The target was a DUF3253 domain-containing protein from an unclassified Hoeflea, possibly a single domain of it, with the sequence: MLRTVILELLAARAPGKSISPSEAARTLAGSDERQWSRLMKPLRAVAVEMAKAGELEMRRKNKVVDASSFRGVYRLALPASAPPVPVPADR

The starting binder was a nanobody with the sequence: QVQLVESGGGLVQAGGSLRLSCAASGSRLRLYYVGWYRQAPGKQRELVAAINAFGDTTYADSVKGRFTLSRDNAKNTVYLQMNSLKPEDTAVYYCNVEILEDYWGQGTQVTVSS

Predicted structure:
Amino acid sequence: MLRTVILELLAARAPGKSISPSEAARTLAGSDERQWSRLMKPLRAVAVEMAKAGELEMRRKNKVVDASSFRGVYRLALPASAPPVPVPADR
Amino acid sequence: QVQLVESGGGLVQAGGSLRLSCAASGSRLRLYYVGWYRQAPGKQRELVAAINAFGDTTYADSVKGRFTLSRDNAKNTVYLQMNSLKPEDTAVYYCNVEILEDYWGQGTQVTVSS
């Protein structure tokens, strides 16, 4: 599940730091760009839903952006002021 | 932290079989791309086999049809079944996962005598 991987990677990142969607995609699919690039669109869709639910922030150039109205390169981070989001049990 | 432990190596005659295991702690391998690599003395480390989060496997041409990668999610372990072993398969075998950074096991020696 893409959401679970995003949460695990954010939890593994140093506090306050972000991850890129390509980092998440490579973690799932490997280093072959033809394979991991296919995940970029579904990753963005999942990230938008997570941002709407308050589970992460989407950032551009280190500034939080509105998930529904931005374009271009983005990163994912845990919300700076939100309480820790529990990582769901998953298999 | 993520830890990987390889096991199952040893000395085997050509034509024989070994099954390598890579057990993980600190992360669930089912979520990630996991690779088996090998390094023979004086050679560069090379990818042997890999499995992605979707269960798709890839193999180096030199091992196709002889090696089979599998995953046991309940044991958080990835296996490499090596059949029809040849002396050129002699190497230290490592498992690897990249979760923001690369994690490697300590390696397990496979020696195939002719």

The site comprised the target's helical residues Leu2, Val5, Glu8, Leu9, Ala12, Glu23, Arg26 to Ala29, Gln35 and Leu39, with loop residues Met1, Arg13, Ile19, Gly30, Ser31 and Val87. Numbering runs sequentially along each chain rather than following an antibody scheme, and all changes were to the binder. Every structure and every effect on binding described here was computed, not measured.

The first step combined Y32S in CDR1 with A53I in CDR2, and predicted binding was weaker. Neither the starting design nor this variant could be placed reliably on the target, so contacts offered no explanation.

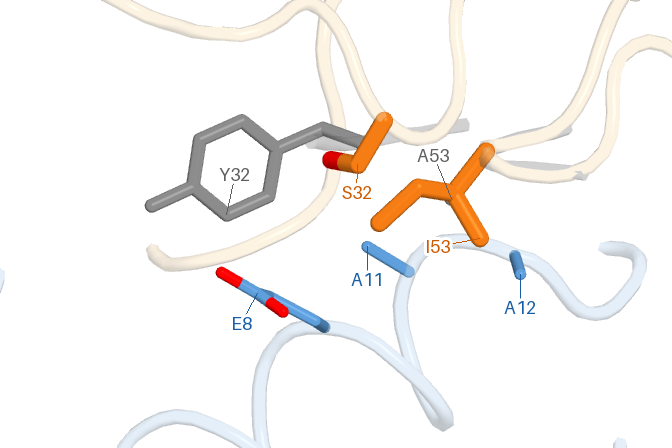
Y32S and A53I near target Glu8, Ala11 and Ala12, with the old binder laid onto the new pose, old side chains in gray, new ones in orange and target residues in blue. Each close-up shows one of several predicted models, with close polar atoms joined by dashes; the text counts only contacts that most of the models share.

R30S and Y33T, both in CDR1, underperformed the starting design in silico. They removed a positive charge and an aromatic ring, and the binding mode remained uncertain.

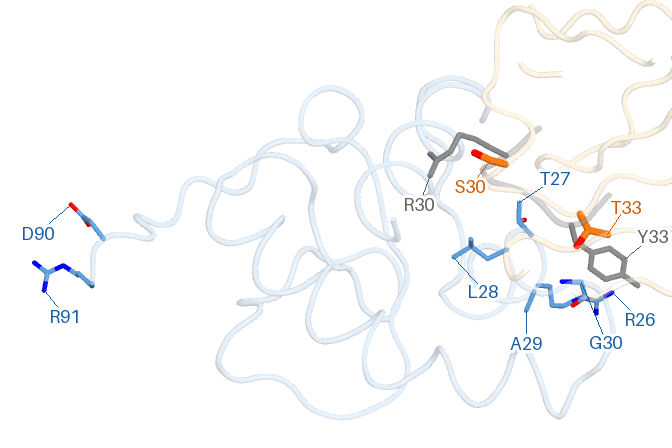
R30S and Y33T with target Arg26 to Gly30, Asp90 and Arg91.

L100K, in CDR3, was expected to hurt binding. A charged side chain replaced a hydrophobic one, again without a dependable model of the complex.

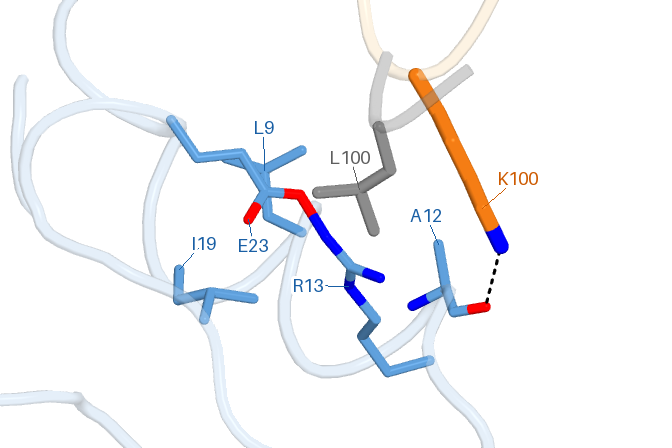
L100K with target Leu9, Ala12, Arg13, Ile19 and Glu23.

At the adjacent position, I99Y was predicted to boost binding greatly, and it became the best design so far. A credible pose emerged, with the new tyrosine lying against target Leu9 and Thr27. Its broad ring may have covered this patch of helical surface better than a branched isoleucine could.

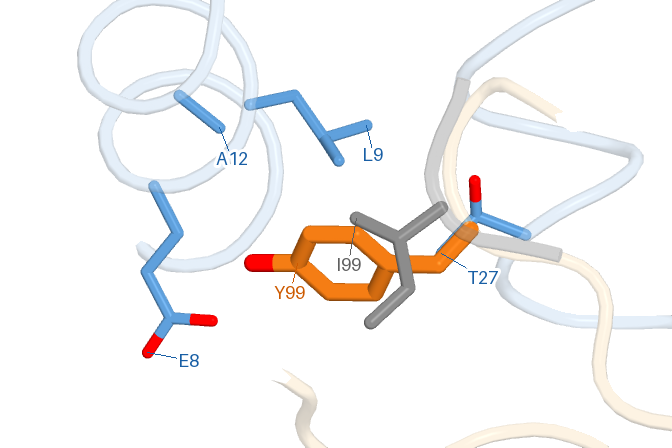
I99Y with target Glu8, Leu9, Ala12 and Thr27.

With F54Y in CDR2, predicted affinity fell sharply. Both rings touched target Met1 and Leu39, but the backbone of binder Leu100 lost its hydrogen bond to target Thr27. The added hydroxyl probably suited those nonpolar neighbours poorly and may have shifted the whole binder.

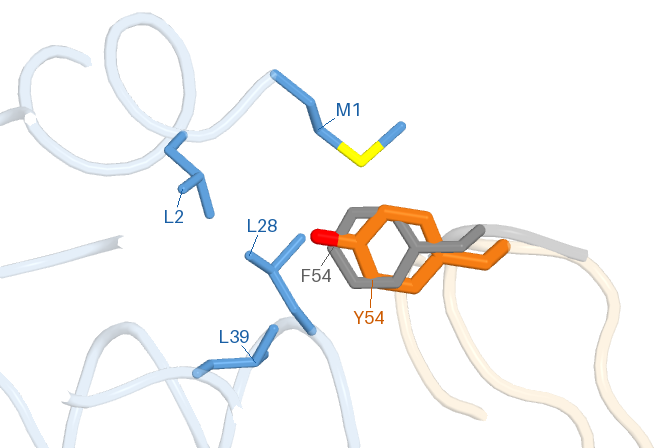
F54Y with target Met1, Leu2, Leu28 and Leu39.

The next step paired R28K in CDR1 with Y99F and underperformed badly in silico, leaving no trustworthy pose. Binder Arg28 had made no consistent contact, whereas Tyr99 had rested on target Leu9 and Thr27. This cast suspicion on the loss of the hydroxyl, although neither change was tested alone.

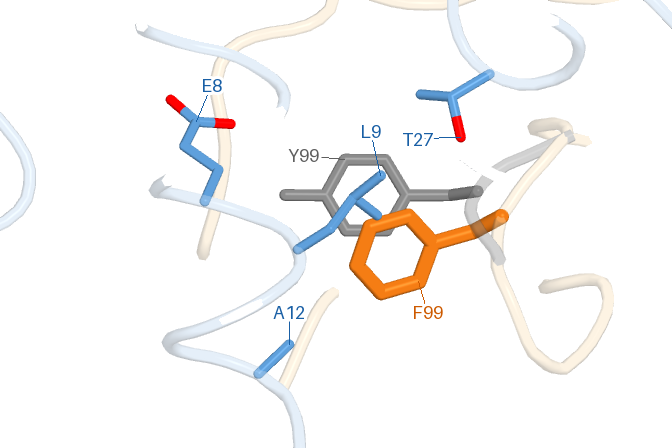
Y99F with target Glu8, Leu9, Ala12 and Thr27.

Y33T by itself was predicted to diminish binding greatly, and the pose became uncertain. Binder Tyr33 had formed a backbone-to-backbone hydrogen bond with target Thr27 while covering Ala29 and Gly30. Threonine could in principle make the same bond, so the likelier loss was the ring's fit over those small residues.

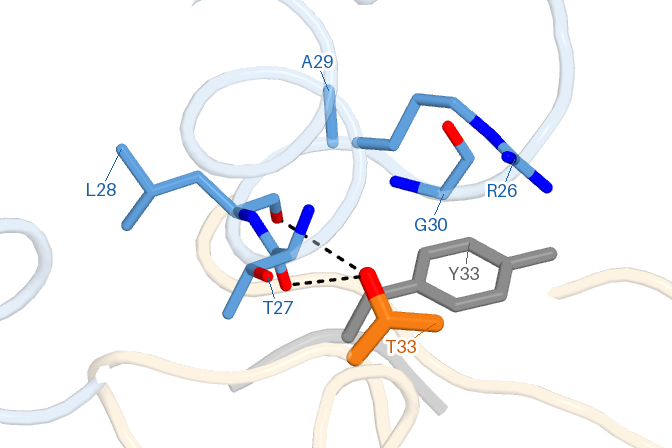
Y33T with target Arg26 to Gly30.

N52R in CDR2 together with E98L in CDR3 outperformed the best design so far in silico, and both were carried forward. Binder Asn52 had only grazed target Leu28 and Ala29, while the longer arginine lay along Ala29 and Gln35. Binder Leu98 gave up the glutamate's salt bridge to target Arg26 and its contact with Thr27, but still touched Arg26 and reached Gly30 and Ser31. The added packing may have outweighed the lost ion pair, though the credit could not be divided.

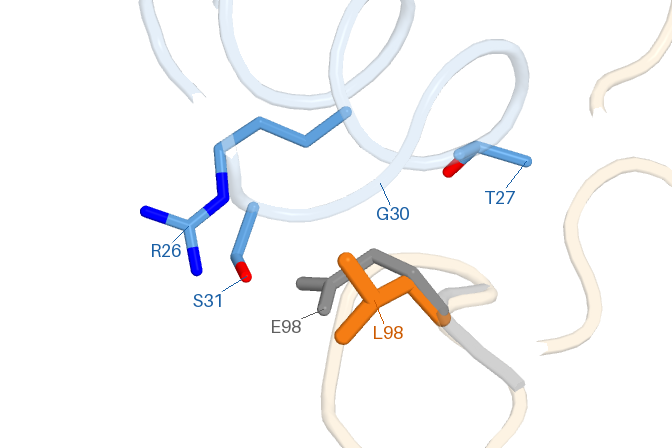
E98L with target Arg26, Thr27, Gly30 and Ser31.

After Y32N, predicted binding was much weaker. Binder Tyr32 had contacted target Val5, Thr27 and Leu28 and hydrogen-bonded to Glu8, but asparagine retained only Leu28. Binder Tyr99 shifted from target Thr27 toward Ala12 and the Glu8 backbone, and binder Leu100 lost its bond to Thr27. The short amide apparently could not span the two helical segments as the tyrosine had.

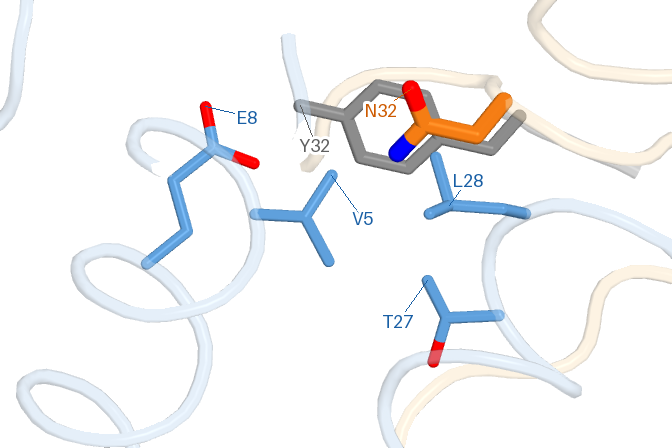
Y32N with target Val5, Glu8, Thr27 and Leu28.

R52L with D56Q, both in CDR2, left predicted affinity essentially unchanged and was not retained. Leucine met target Ala29 and Gln35 just as arginine had, and position 56 still only brushed Gln35. Reach and packing therefore seemed more important than charge at position 52.

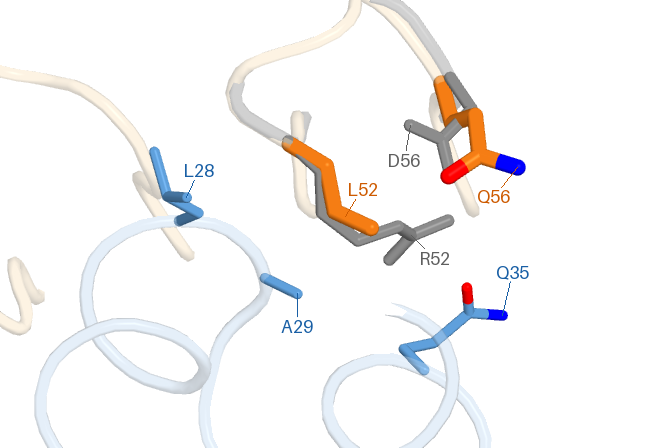
R52L and D56Q with target Leu28, Ala29 and Gln35.

Combining Y32F with Y99D was expected to hurt severely, and no reliable pose remained. Phenylalanine lacked the hydroxyl that binder Tyr32 had offered target Glu8. Aspartate removed the ring from target Leu9 and Thr27 and introduced a negative charge near Glu8. Either could have been responsible.

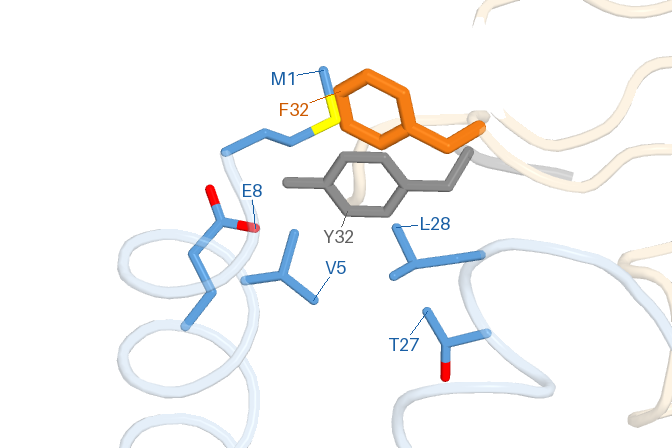
Y32F with target Met1, Val5, Glu8, Thr27 and Leu28, the variant laid onto the earlier design's pose.

For R28Y with D56E, predicted affinity fell. Position 28 made no lasting contact in either form, yet binder Glu56 gained a salt bridge to target Arg38, and binder Arg52 a hydrogen bond to the backbone of target Ala29. These apparently favorable contacts did not explain the decline.

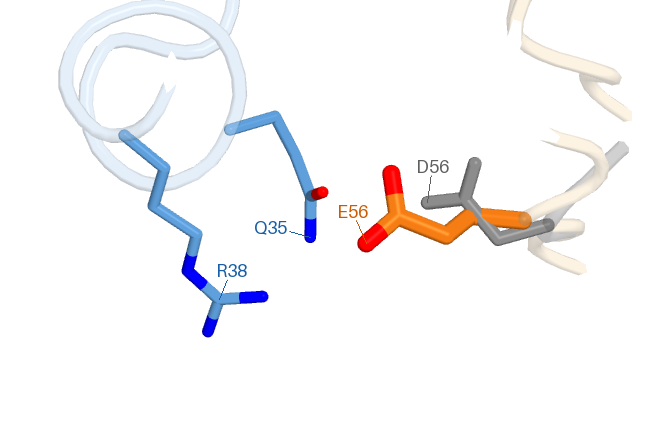
D56E with target Gln35 and Arg38.

R52T and A53M together made predicted binding far weaker. Threonine no longer reached target Ala29 and Gln35. Binder Ala53 had nestled against target Leu28, their backbones hydrogen-bonded, whereas methionine lost that bond and merely skimmed Met1 and Leu28. Its bulk may have pushed CDR2 away, and a new contact between binder Leu100 and target Ile19 did not compensate.

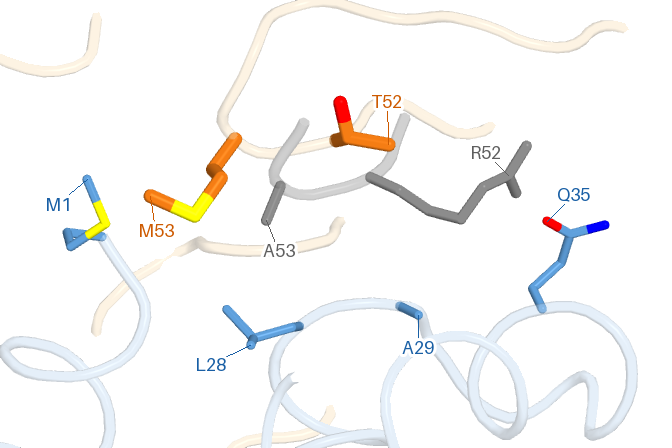
R52T and A53M with target Met1, Leu28, Ala29 and Gln35.

The pair Y33N and L100M was predicted to diminish binding steeply, and the model no longer settled on a pose. The ring covering target Ala29 and Gly30 was gone, as was the leucine against Leu9 and Arg13. Both original residues had bonded to target Thr27 through their backbones. Given the Y33T result, losing the ring might have sufficed.

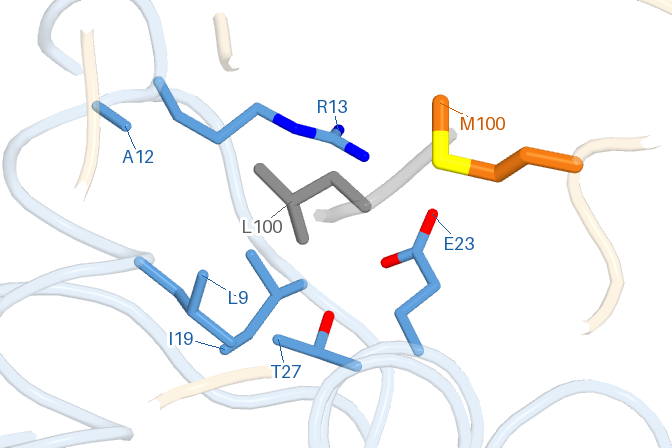
L100M with target Leu9, Ala12, Arg13, Ile19, Glu23 and Thr27, the variant laid onto the earlier design's pose.

D56S with D102E, the latter in CDR3, was expected to help, and this became the best design so far. Position 56 still only brushed target Gln35, and position 102 stayed clear of the target. Binder Arg52 gained a hydrogen bond to the backbone of target Ala29, while binder Tyr99 lost contact with Thr27. That same bond had accompanied a decline with R28Y and D56E, so the improvement had no clear structural explanation.

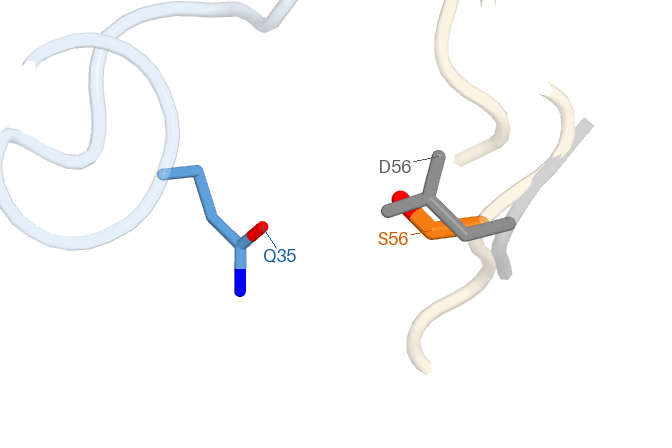
D56S with target Gln35.

R30M with L98Y underperformed by a wide margin in silico. Binder Arg30 had rested against target Glu8, a contact that methionine did not maintain. Binder Tyr98 kept the leucine's neighbours and added a hydrogen bond to target Ser31, while binder Tyr99 and Leu100 picked up target Ala12 and Arg13, respectively. Losing the positive charge beside Glu8 was a plausible cause, but the larger residue at position 98 could also have contributed.

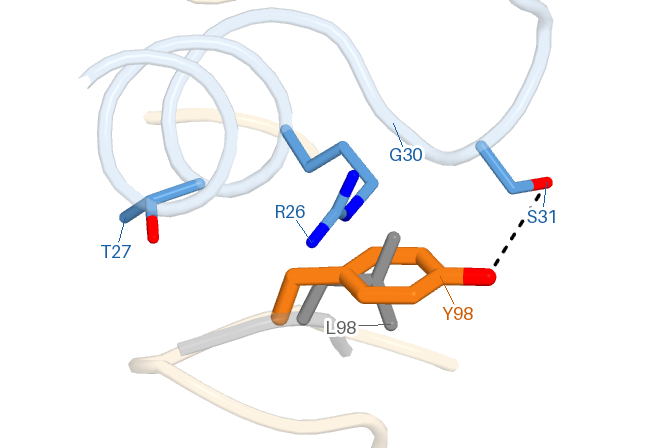
L98Y with target Arg26, Thr27, Gly30 and Ser31.

Predicted affinity dropped heavily with Y32N and L100I, and the placement became unreliable. Binder Tyr32 had by then touched target Met1 as well as Val5, Glu8, Thr27 and Leu28, and binder Leu100 had lain on Leu9 and Ile19. Since Y32N had been costly alone, little could be inferred about isoleucine.

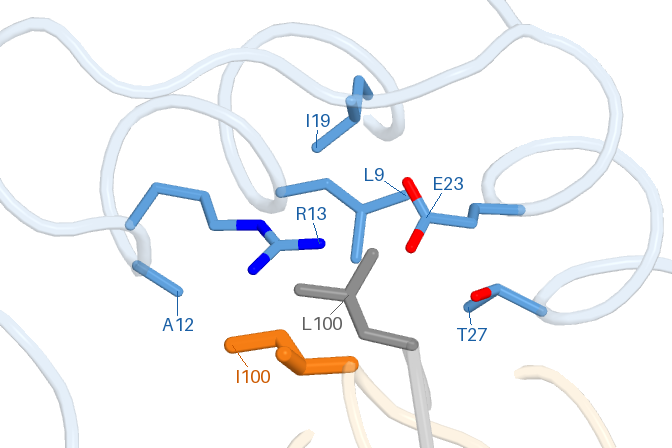
L100I with target Leu9, Ala12, Arg13, Ile19, Glu23 and Thr27.

R28P and Y33D, both in CDR1, gave far weaker predicted binding and no convincing pose. Binder Arg28 had only grazed target Glu8 and Val87, though proline could have altered the loop's shape. Aspartate stripped the aromatic cover from target Ala29 and Gly30, consistent with the other replacements of Tyr33.

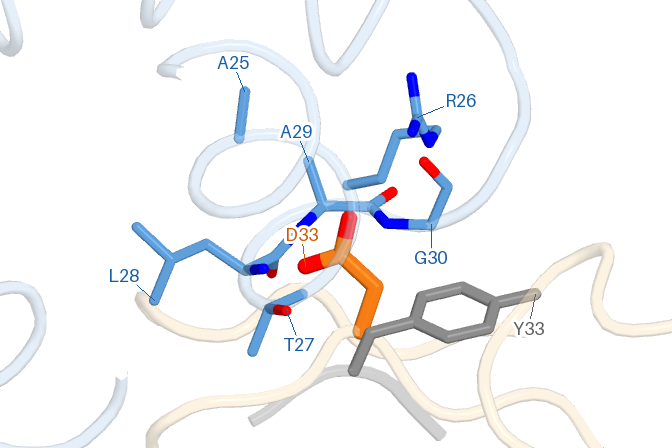
Y33D with target Ala25 to Gly30, the variant laid onto the earlier design's pose.

The best design overall carried N52R, D56S, E98L, I99Y and D102E. Its predicted binding was far stronger than that of the start, and its interface was modelled with moderate confidence. Its sequence was: QVQLVESGGGLVQAGGSLRLSCAASGSRLRLYYVGWYRQAPGKQRELVAAIRAFGSTTYADSVKGRFTLSRDNAKNTVYLQMNSLKPEDTAVYYCNVLYLEEYWGQGTQVTVSS

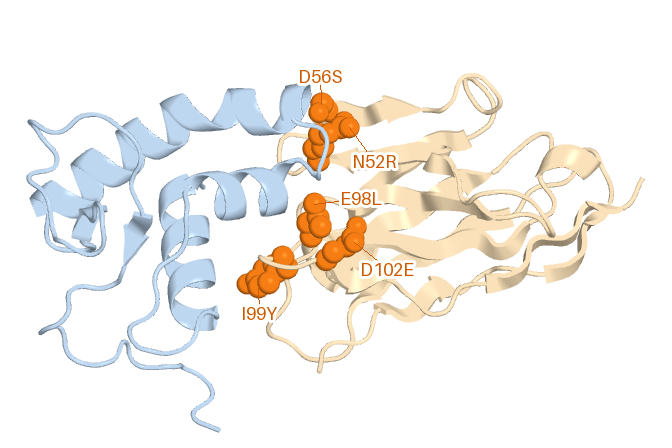
The final complex, with the target in pale blue, the binder in pale orange and side chains that differ from the start as orange spheres.

For this target, the predictions favored a binder with tyrosines at positions 32, 33 and 99. Tyr32 spanned target Val5, Thr27 and Leu28, Tyr33 covered Ala29 and Gly30, and Tyr99 lay on Leu9. In the final model, Tyr32 and Tyr99 both hydrogen-bonded to target Glu8, with binder Arg30 alongside. Nonpolar residues completed the surface, with binder Phe54 against target Met1, Leu2 and Leu39, Leu98 against Arg26, Gly30 and Ser31, and Leu100 against Leu9 and Ile19. The backbones of binder positions 33, 53 and 100 bonded to target Thr27 and Leu28.

The predictions argued most directly against small polar replacements for Tyr32 or Tyr33, a hydroxyl on Phe54 and lysine at position 100. Paired changes suggested, less firmly, keeping position 53 small and giving position 52 the reach of arginine or leucine. An extra salt bridge or hydrogen bond was not in itself enough to raise predicted affinity.